The target is the Co2+/Mg2+ efflux protein ApaG from Bacteroidota.

Target sequence: MTEKNKIYTAITEMISISVQPKYEAEESNPAIGKFIYSYQVTIENTGMNKVRLLSRHWYIVDSIQIRREVKGDGVIGKQPVLDPGSVFQYMSWCPLNSPIGKMYGNYTFERIEDKTTFEVTVPEFLLVSDFKLN

Starting minibinder: MKTKRIRKEYKAGDNIEEAYEEWKKEFLKLVREYSKKYPERFYELSEGGVLELEKNAKGDFKLEIEIR

The two are predicted to dock like this:
């Protein structure tokens, strides 16, 4: 009910970013330190301008590791265009070596009419597993 | 490894929640198959595939799975 099912939301420049993480027990192997989390990202353009998602920049914090980064064009190479009122949703994965960690970052968007770019915040979200240490 | 892409377009009125759950089930199955085939690439899963949902203001939507 708390961290495991929480939806994290931030709005920047009329672009709403919501993230819902989930521990994926079937894909994980805690005995060898492999913890898989999925995250569902929902992006809604609540503004009046057509925008394009150009790139992403993630920071991934593992409680055993300090921090790693993922950068790339769009979402796995795709640069979706969002009309006013449209929604783009995707799901992907984050592996960790620990039962708890977090992700945060930003997207870079382009306002298509005038080609200006702006950063959109991805809210920090926790990656929490069901695994209990005894 | 070749990119694999599956896509379908739906209209407003189609059950988006039901369709998404069916596609998520298929996506998880593909990810499981890839992780078994390439266990050394565990940390590359976030770069190896995506399930996408696009919905316009009218409610038409498109689902897509891409595996690299």

All structures and binding effects here were computed, so experiments might show something different.

## Variant 1: F42Y

F42, in the binder's second helix, lay against the target's K34, I36 and P95. With F42Y, the binder was expected to bind about as tightly, and the starting sequence remained the working design. Tyrosine kept those contacts and added hydrogen bonds to the target backbone at F35 and L96, which perhaps only repaid the cost of taking its hydroxyl out of water.

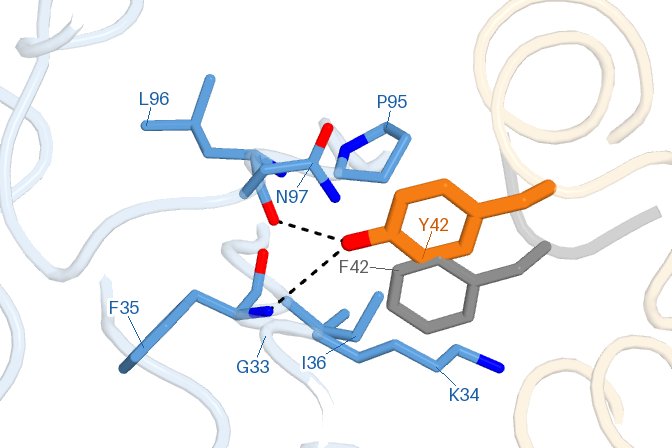
F42Y, with the old side chain gray, the new one orange, and target residues including K34, I36 and P95 blue. Throughout, dashed lines are the polar contacts of just the one model drawn; some don't hold up in repeat predictions, and the text doesn't count them.

## Variant 2: L28Y and S46D

L28, in the binder's first helix, touched target E24 and W93, while the backbone of loop residue S46 hydrogen-bonded to target S92. Carrying L28Y and S46D, the binder was predicted to attach far more firmly, and this became the working design. Y28 hydrogen-bonded to target E24 and rested against M91. D46 formed a salt bridge with target R56 and a hydrogen bond to S92. Either mutation could have supplied the gain.

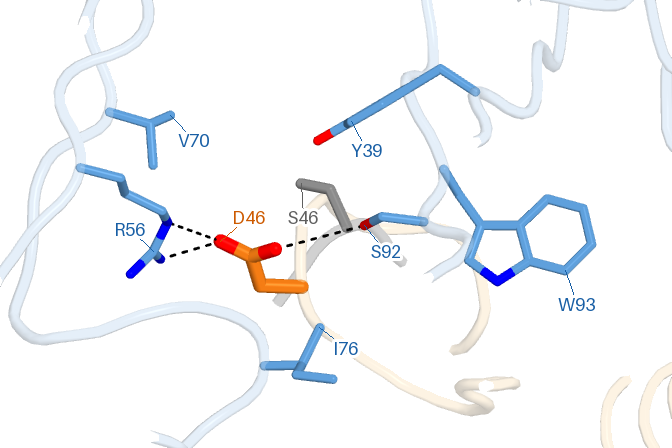
S46D near target R56, S92 and W93.

## Variant 3: Y28L

Y28L removed the tyrosine that met target E24 and M91, leaving the binder's D46 in place. Modelled binding was greatly impaired, so Y28 was kept. Leucine only grazed target E24 and E27. This reversal isolated position 28 and suggested that tyrosine's reach and hydroxyl accounted for much of the preceding gain.

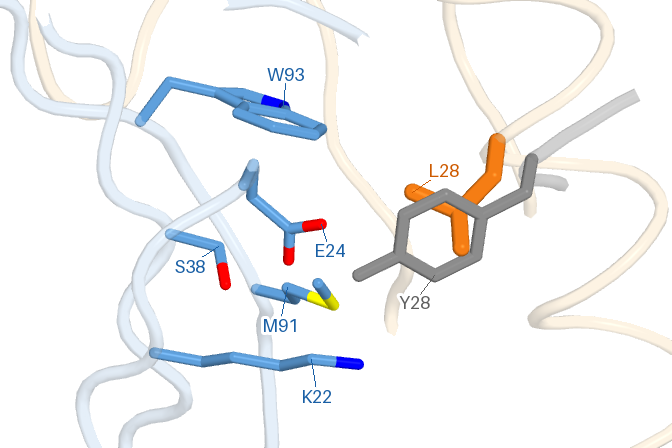
Y28L near target E24, M91 and W93.

## Variant 4: E47L and E54L

The binder's loop residue E47 brushed target W93, and E54, in its second strand, lay against target F88. With both changed to leucine, predicted binding deteriorated sharply, and the pair was dropped. The variant could not be placed reliably on the target, so its contacts offered no explanation, and neither mutation could be blamed alone.

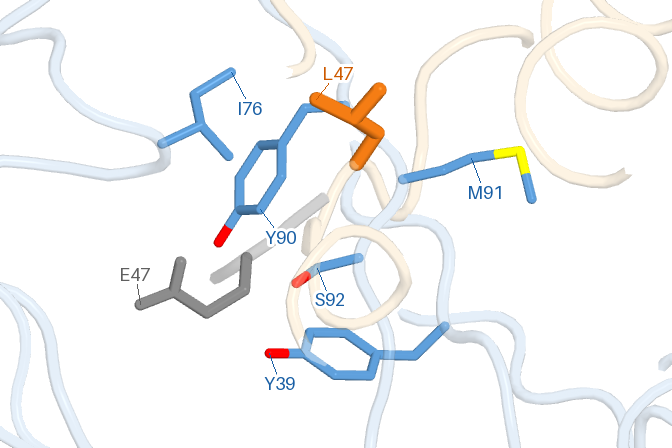
E47L, laid onto the working design's pose, near target Y39, I76 and S92.

## Variant 5: V31M and E52I

V31, in the first helix, touched target W93. E52, in the second strand, contacted target I76, F88 and Y90 and formed a salt bridge with K78. The computed outcome of V31M and E52I was an improvement, and both entered the working design. M31 still met W93, while I52 lay against K78 and F88 without the salt bridge. A better hydrophobic fit at either aromatic residue was a plausible cause.

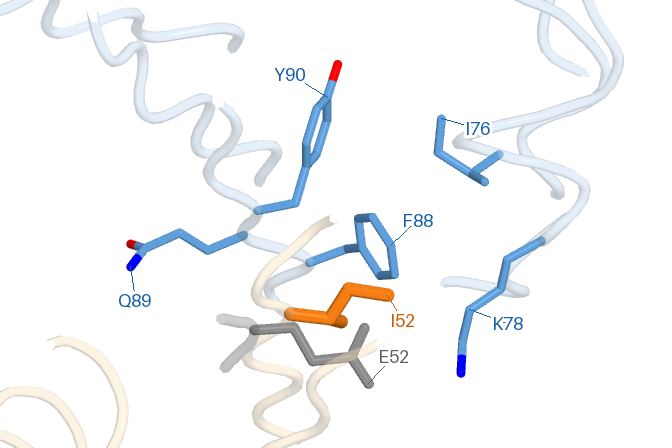
E52I near target K78, F88 and Y90.

## Variant 6: Y28V and L53T

Binder Y28 hydrogen-bonded to target E24 and touched M91 and W93, while binder L53 paired backbone to backbone with target Q89. Together, Y28V and L53T greatly reduced predicted binding and were discarded. The binder shifted, V28 touched target E24 and E27 without a hydrogen bond, and T53 had no lasting contact. Both losses may have mattered, and the first echoed Y28L.

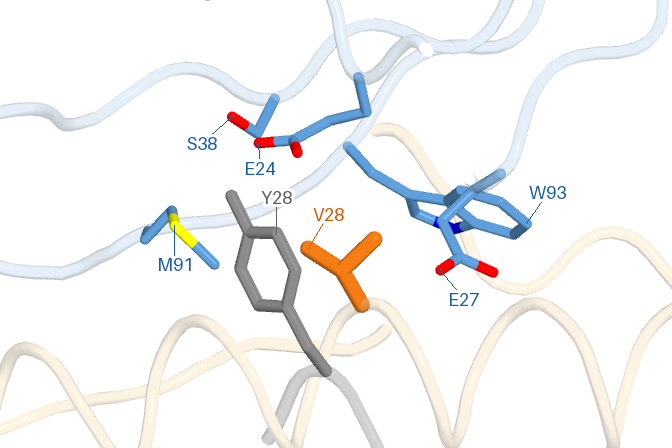
Y28V near target E24, E27 and M91.

## Variant 7: M31Q and F42W

Binder M31 and F42 both touched target W93, and F42 also met I36 and P95. With M31Q and F42W, the binder was expected to bind about as tightly, so neither was adopted. Q31 stayed against W93 and added a hydrogen bond to it, while W42 moved to target K34. Both positions seemed tolerant, although opposing effects could have cancelled.

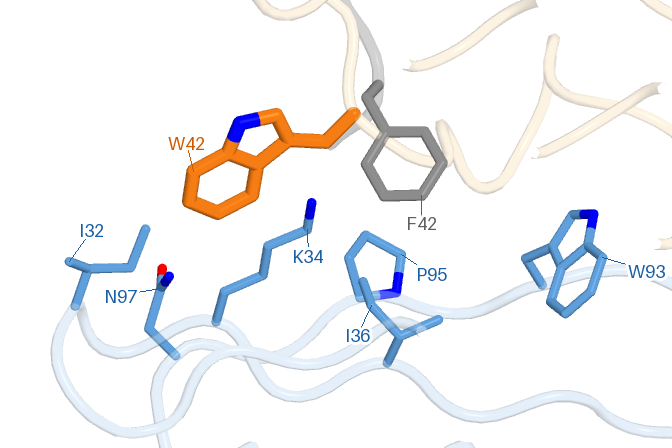
F42W near target K34, I36 and P95.

## Variant 8: S35K

S35, in the binder's first helix, made only glancing contact with target K34. Carrying S35K, the binder was predicted to attach more firmly, and the mutation joined the working design. Lysine formed a salt bridge with target E27 and a hydrogen bond to the backbone of E26. Its length and positive charge probably suited this acidic patch.

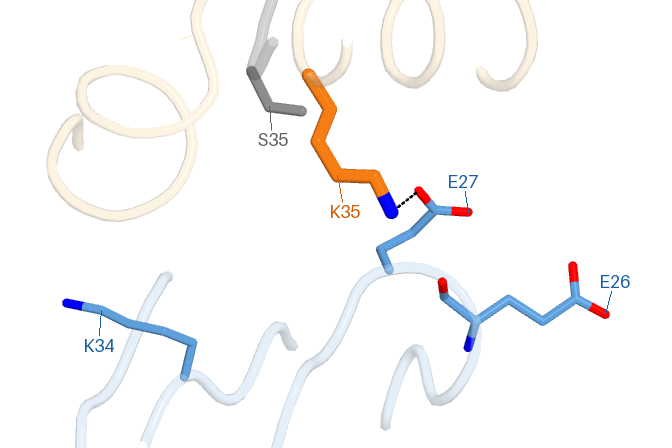
S35K near target E26, E27 and K34.

## Variant 9: E22K and D46I

Binder E22 had no consistent target contact, while D46 by now formed a salt bridge with target R68 and touched V70. Under E22K and D46I, modelled binding was roughly preserved, and the working design stood. The new lysine found no partner either, but I46 nestled against target I60, R68, V70 and P95. Hydrophobic contact may have compensated for the lost charge pair.

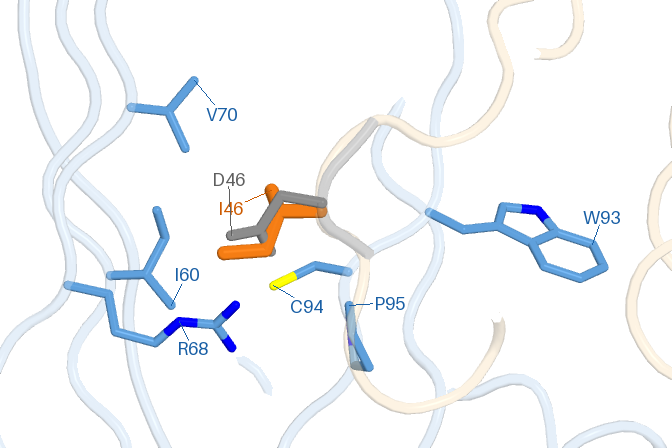
D46I near target I60, R68, V70 and P95.

## Variant 10: E54R and N56D

In the second strand, E54 formed a salt bridge with target K78 and touched F88, while N56 skimmed target S86. Predicted binding held about steady with E54R and N56D, and neither was kept. R54 lay against target P80 and F88 and hydrogen-bonded to the V81 backbone, possibly offsetting the lost salt bridge. Binder D56 remained peripheral.

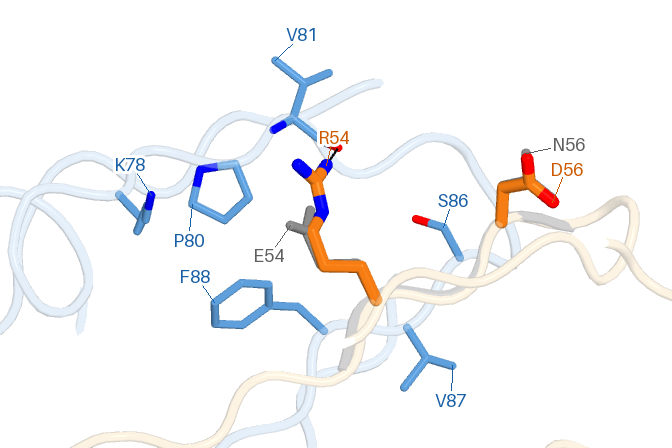
E54R and N56D near target P80, V81, S86 and F88.

## Variant 11: L51R and E64F

Binder L51 paired with the backbone of target M91, and E64, in the third strand, formed a salt bridge with target K78. The computed outcome of L51R and E64F was a large loss, and both were rejected. R51 kept the backbone bond and touched M91, but F64 made no stable contact, and binder I52 also lost K78. Releasing that lysine, or placing a charge beside hydrophobic M91, could have been responsible.

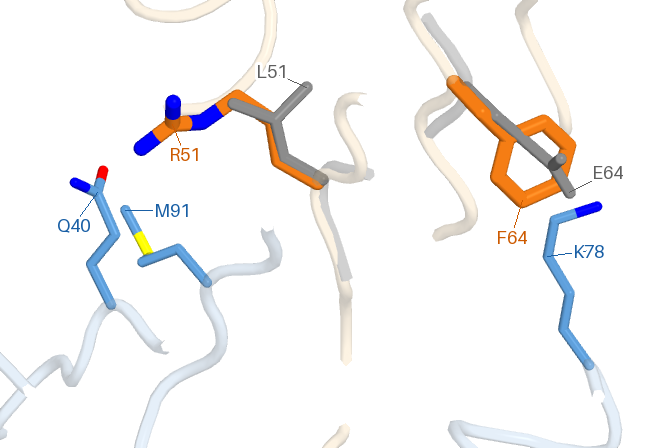
L51R and E64F near target Q40, K78 and M91.

## Variant 12: G48K

G48, in the loop before the binder's second strand, had no regular target partner. G48K did not appreciably alter predicted binding and was left out. The lysine only grazed target I76, suggesting room for a side chain but little for it to grip.

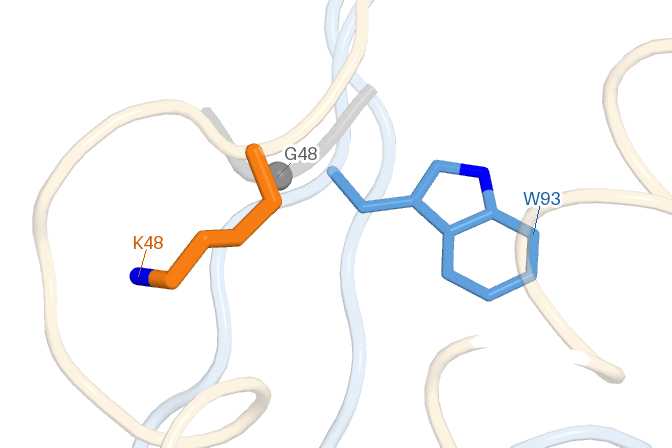
G48K shown with target W93.

## Variant 13: L45D and D46P

In the same loop, L45 lightly touched target P95, and D46 engaged target R68 and V70. With L45D and D46P, the binder was expected to bind about as tightly, leaving the working design unchanged. D45 stayed marginal, while P46 met target I60, V70 and C94, and its backbone hydrogen-bonded to Y39. Again, nonpolar contact seemed able to replace the salt bridge.

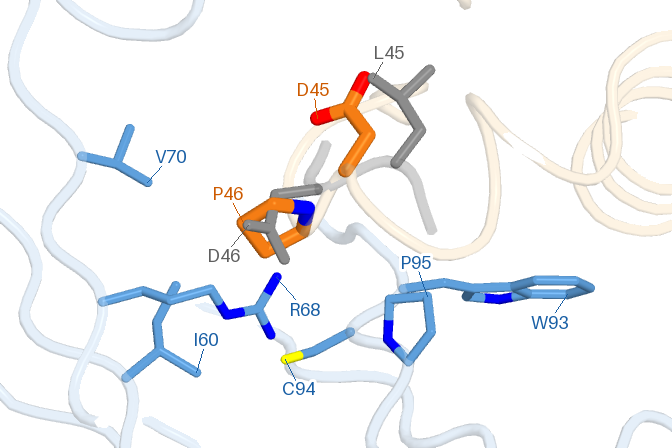
L45D and D46P near target I60, V70, C94 and P95.

## Variant 14: E44G and K55D

E44, in the second helix, brushed target P95, and binder K55 paired with the backbone of target V87. Carrying E44G and K55D, the binder was predicted to attach less firmly, so the pair was set aside. D55 kept the backbone bond and G44 grazed target W93, but binder F42 and Y43 lost their contacts with target E27. Glycine may have loosened the helix, though the charge reversal could also have contributed.

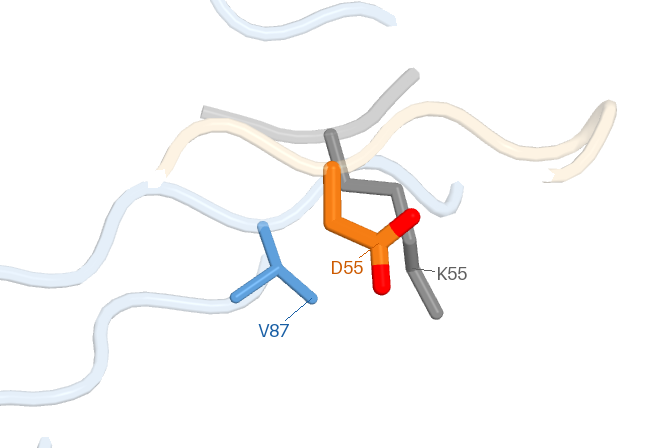
K55D beside target V87.

## Variant 15: Y43E and E54I

Binder Y43 touched target K34 and I36 and hydrogen-bonded to the E27 backbone, while binder E54 engaged target K78 and F88. Modelled binding under Y43E and E54I was largely preserved, and neither was carried forward. E43 formed a salt bridge with K34 and touched target P95, perhaps balancing the lost contacts. I54 remained against F88.

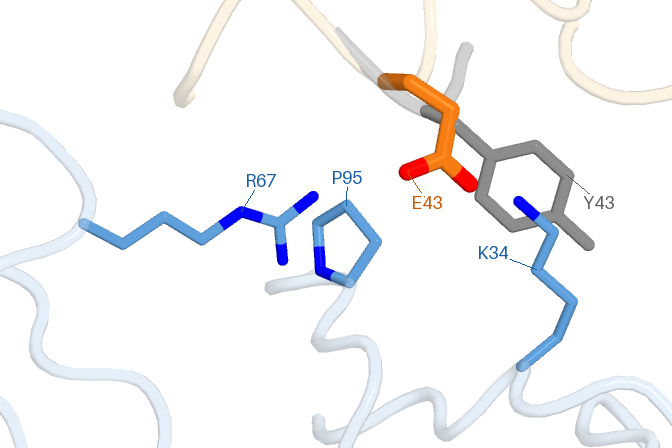
Y43E, with the old binder laid onto the new pose, near target K34, R67 and P95.

## Variant 16: Y43H and E66Q

Y43 met target E27, K34 and I36, while E66, in the binder's third strand, scarcely reached target I76. Predicted binding held roughly steady with Y43H and E66Q, and neither was retained. The H43 backbone hydrogen-bonded to target R68, and Q66 stayed at the fringe. New contacts from binder L45 to target Y39 and W58 may have made up for the tyrosine.

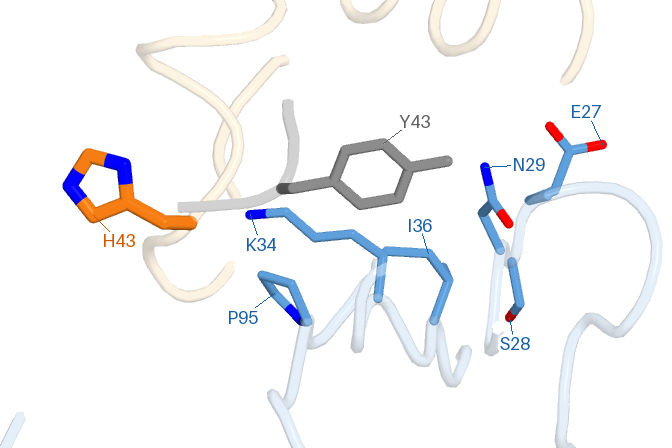
Y43H near target E27, K34 and I36.

## What the predictions favored

The best design came from variant 8 and carried L28Y, V31M, S35K, S46D and E52I. It was predicted to bind far better than the start.

Final sequence: MKTKRIRKEYKAGDNIEEAYEEWKKEFYKLMREYKKKYPERFYELDEGGVLILEKNAKGDFKLEIEIR

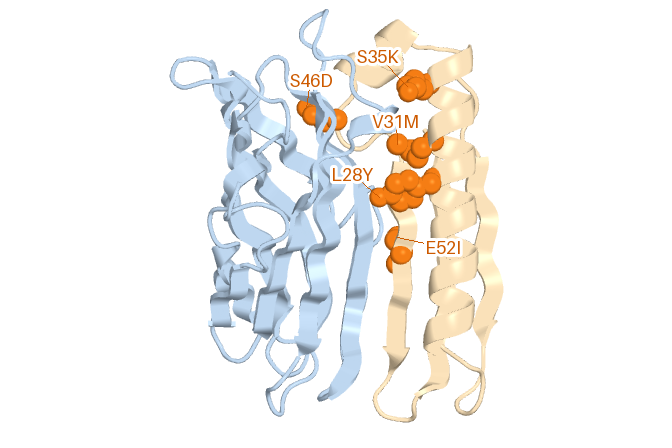
The final complex, with the target pale blue, the binder pale orange and side chains that differ from the start as orange spheres.

The predictions favored a binder that paired a strand with the target and laid a helix alongside. Binder residues 49, 51, 53 and 55 made backbone hydrogen bonds along the target's V87 to S92 stretch. Hydrophobic side chains surrounded this pairing: binder F27 and M31 against target W93, V50 against target I76 and Y90, and I52 against target F88. M31 and I52 earned their place only as a pair.

The clearest preferences were for tyrosine at binder position 28, reaching target E24 and M91, and lysine at 35, facing target E26 and E27. Binder positions 42, 43, 46 and 48 accepted other side chains, and 54 took arginine or isoleucine, which cast suspicion on E47L in variant 4 without isolating it.

The predictions argued against smaller aliphatic residues at binder position 28. With less certainty, because the mutations came in pairs, they also favored keeping leucine at 51 and 53 and glutamate at 47 and 64, and avoiding glycine at 44 together with aspartate at 55.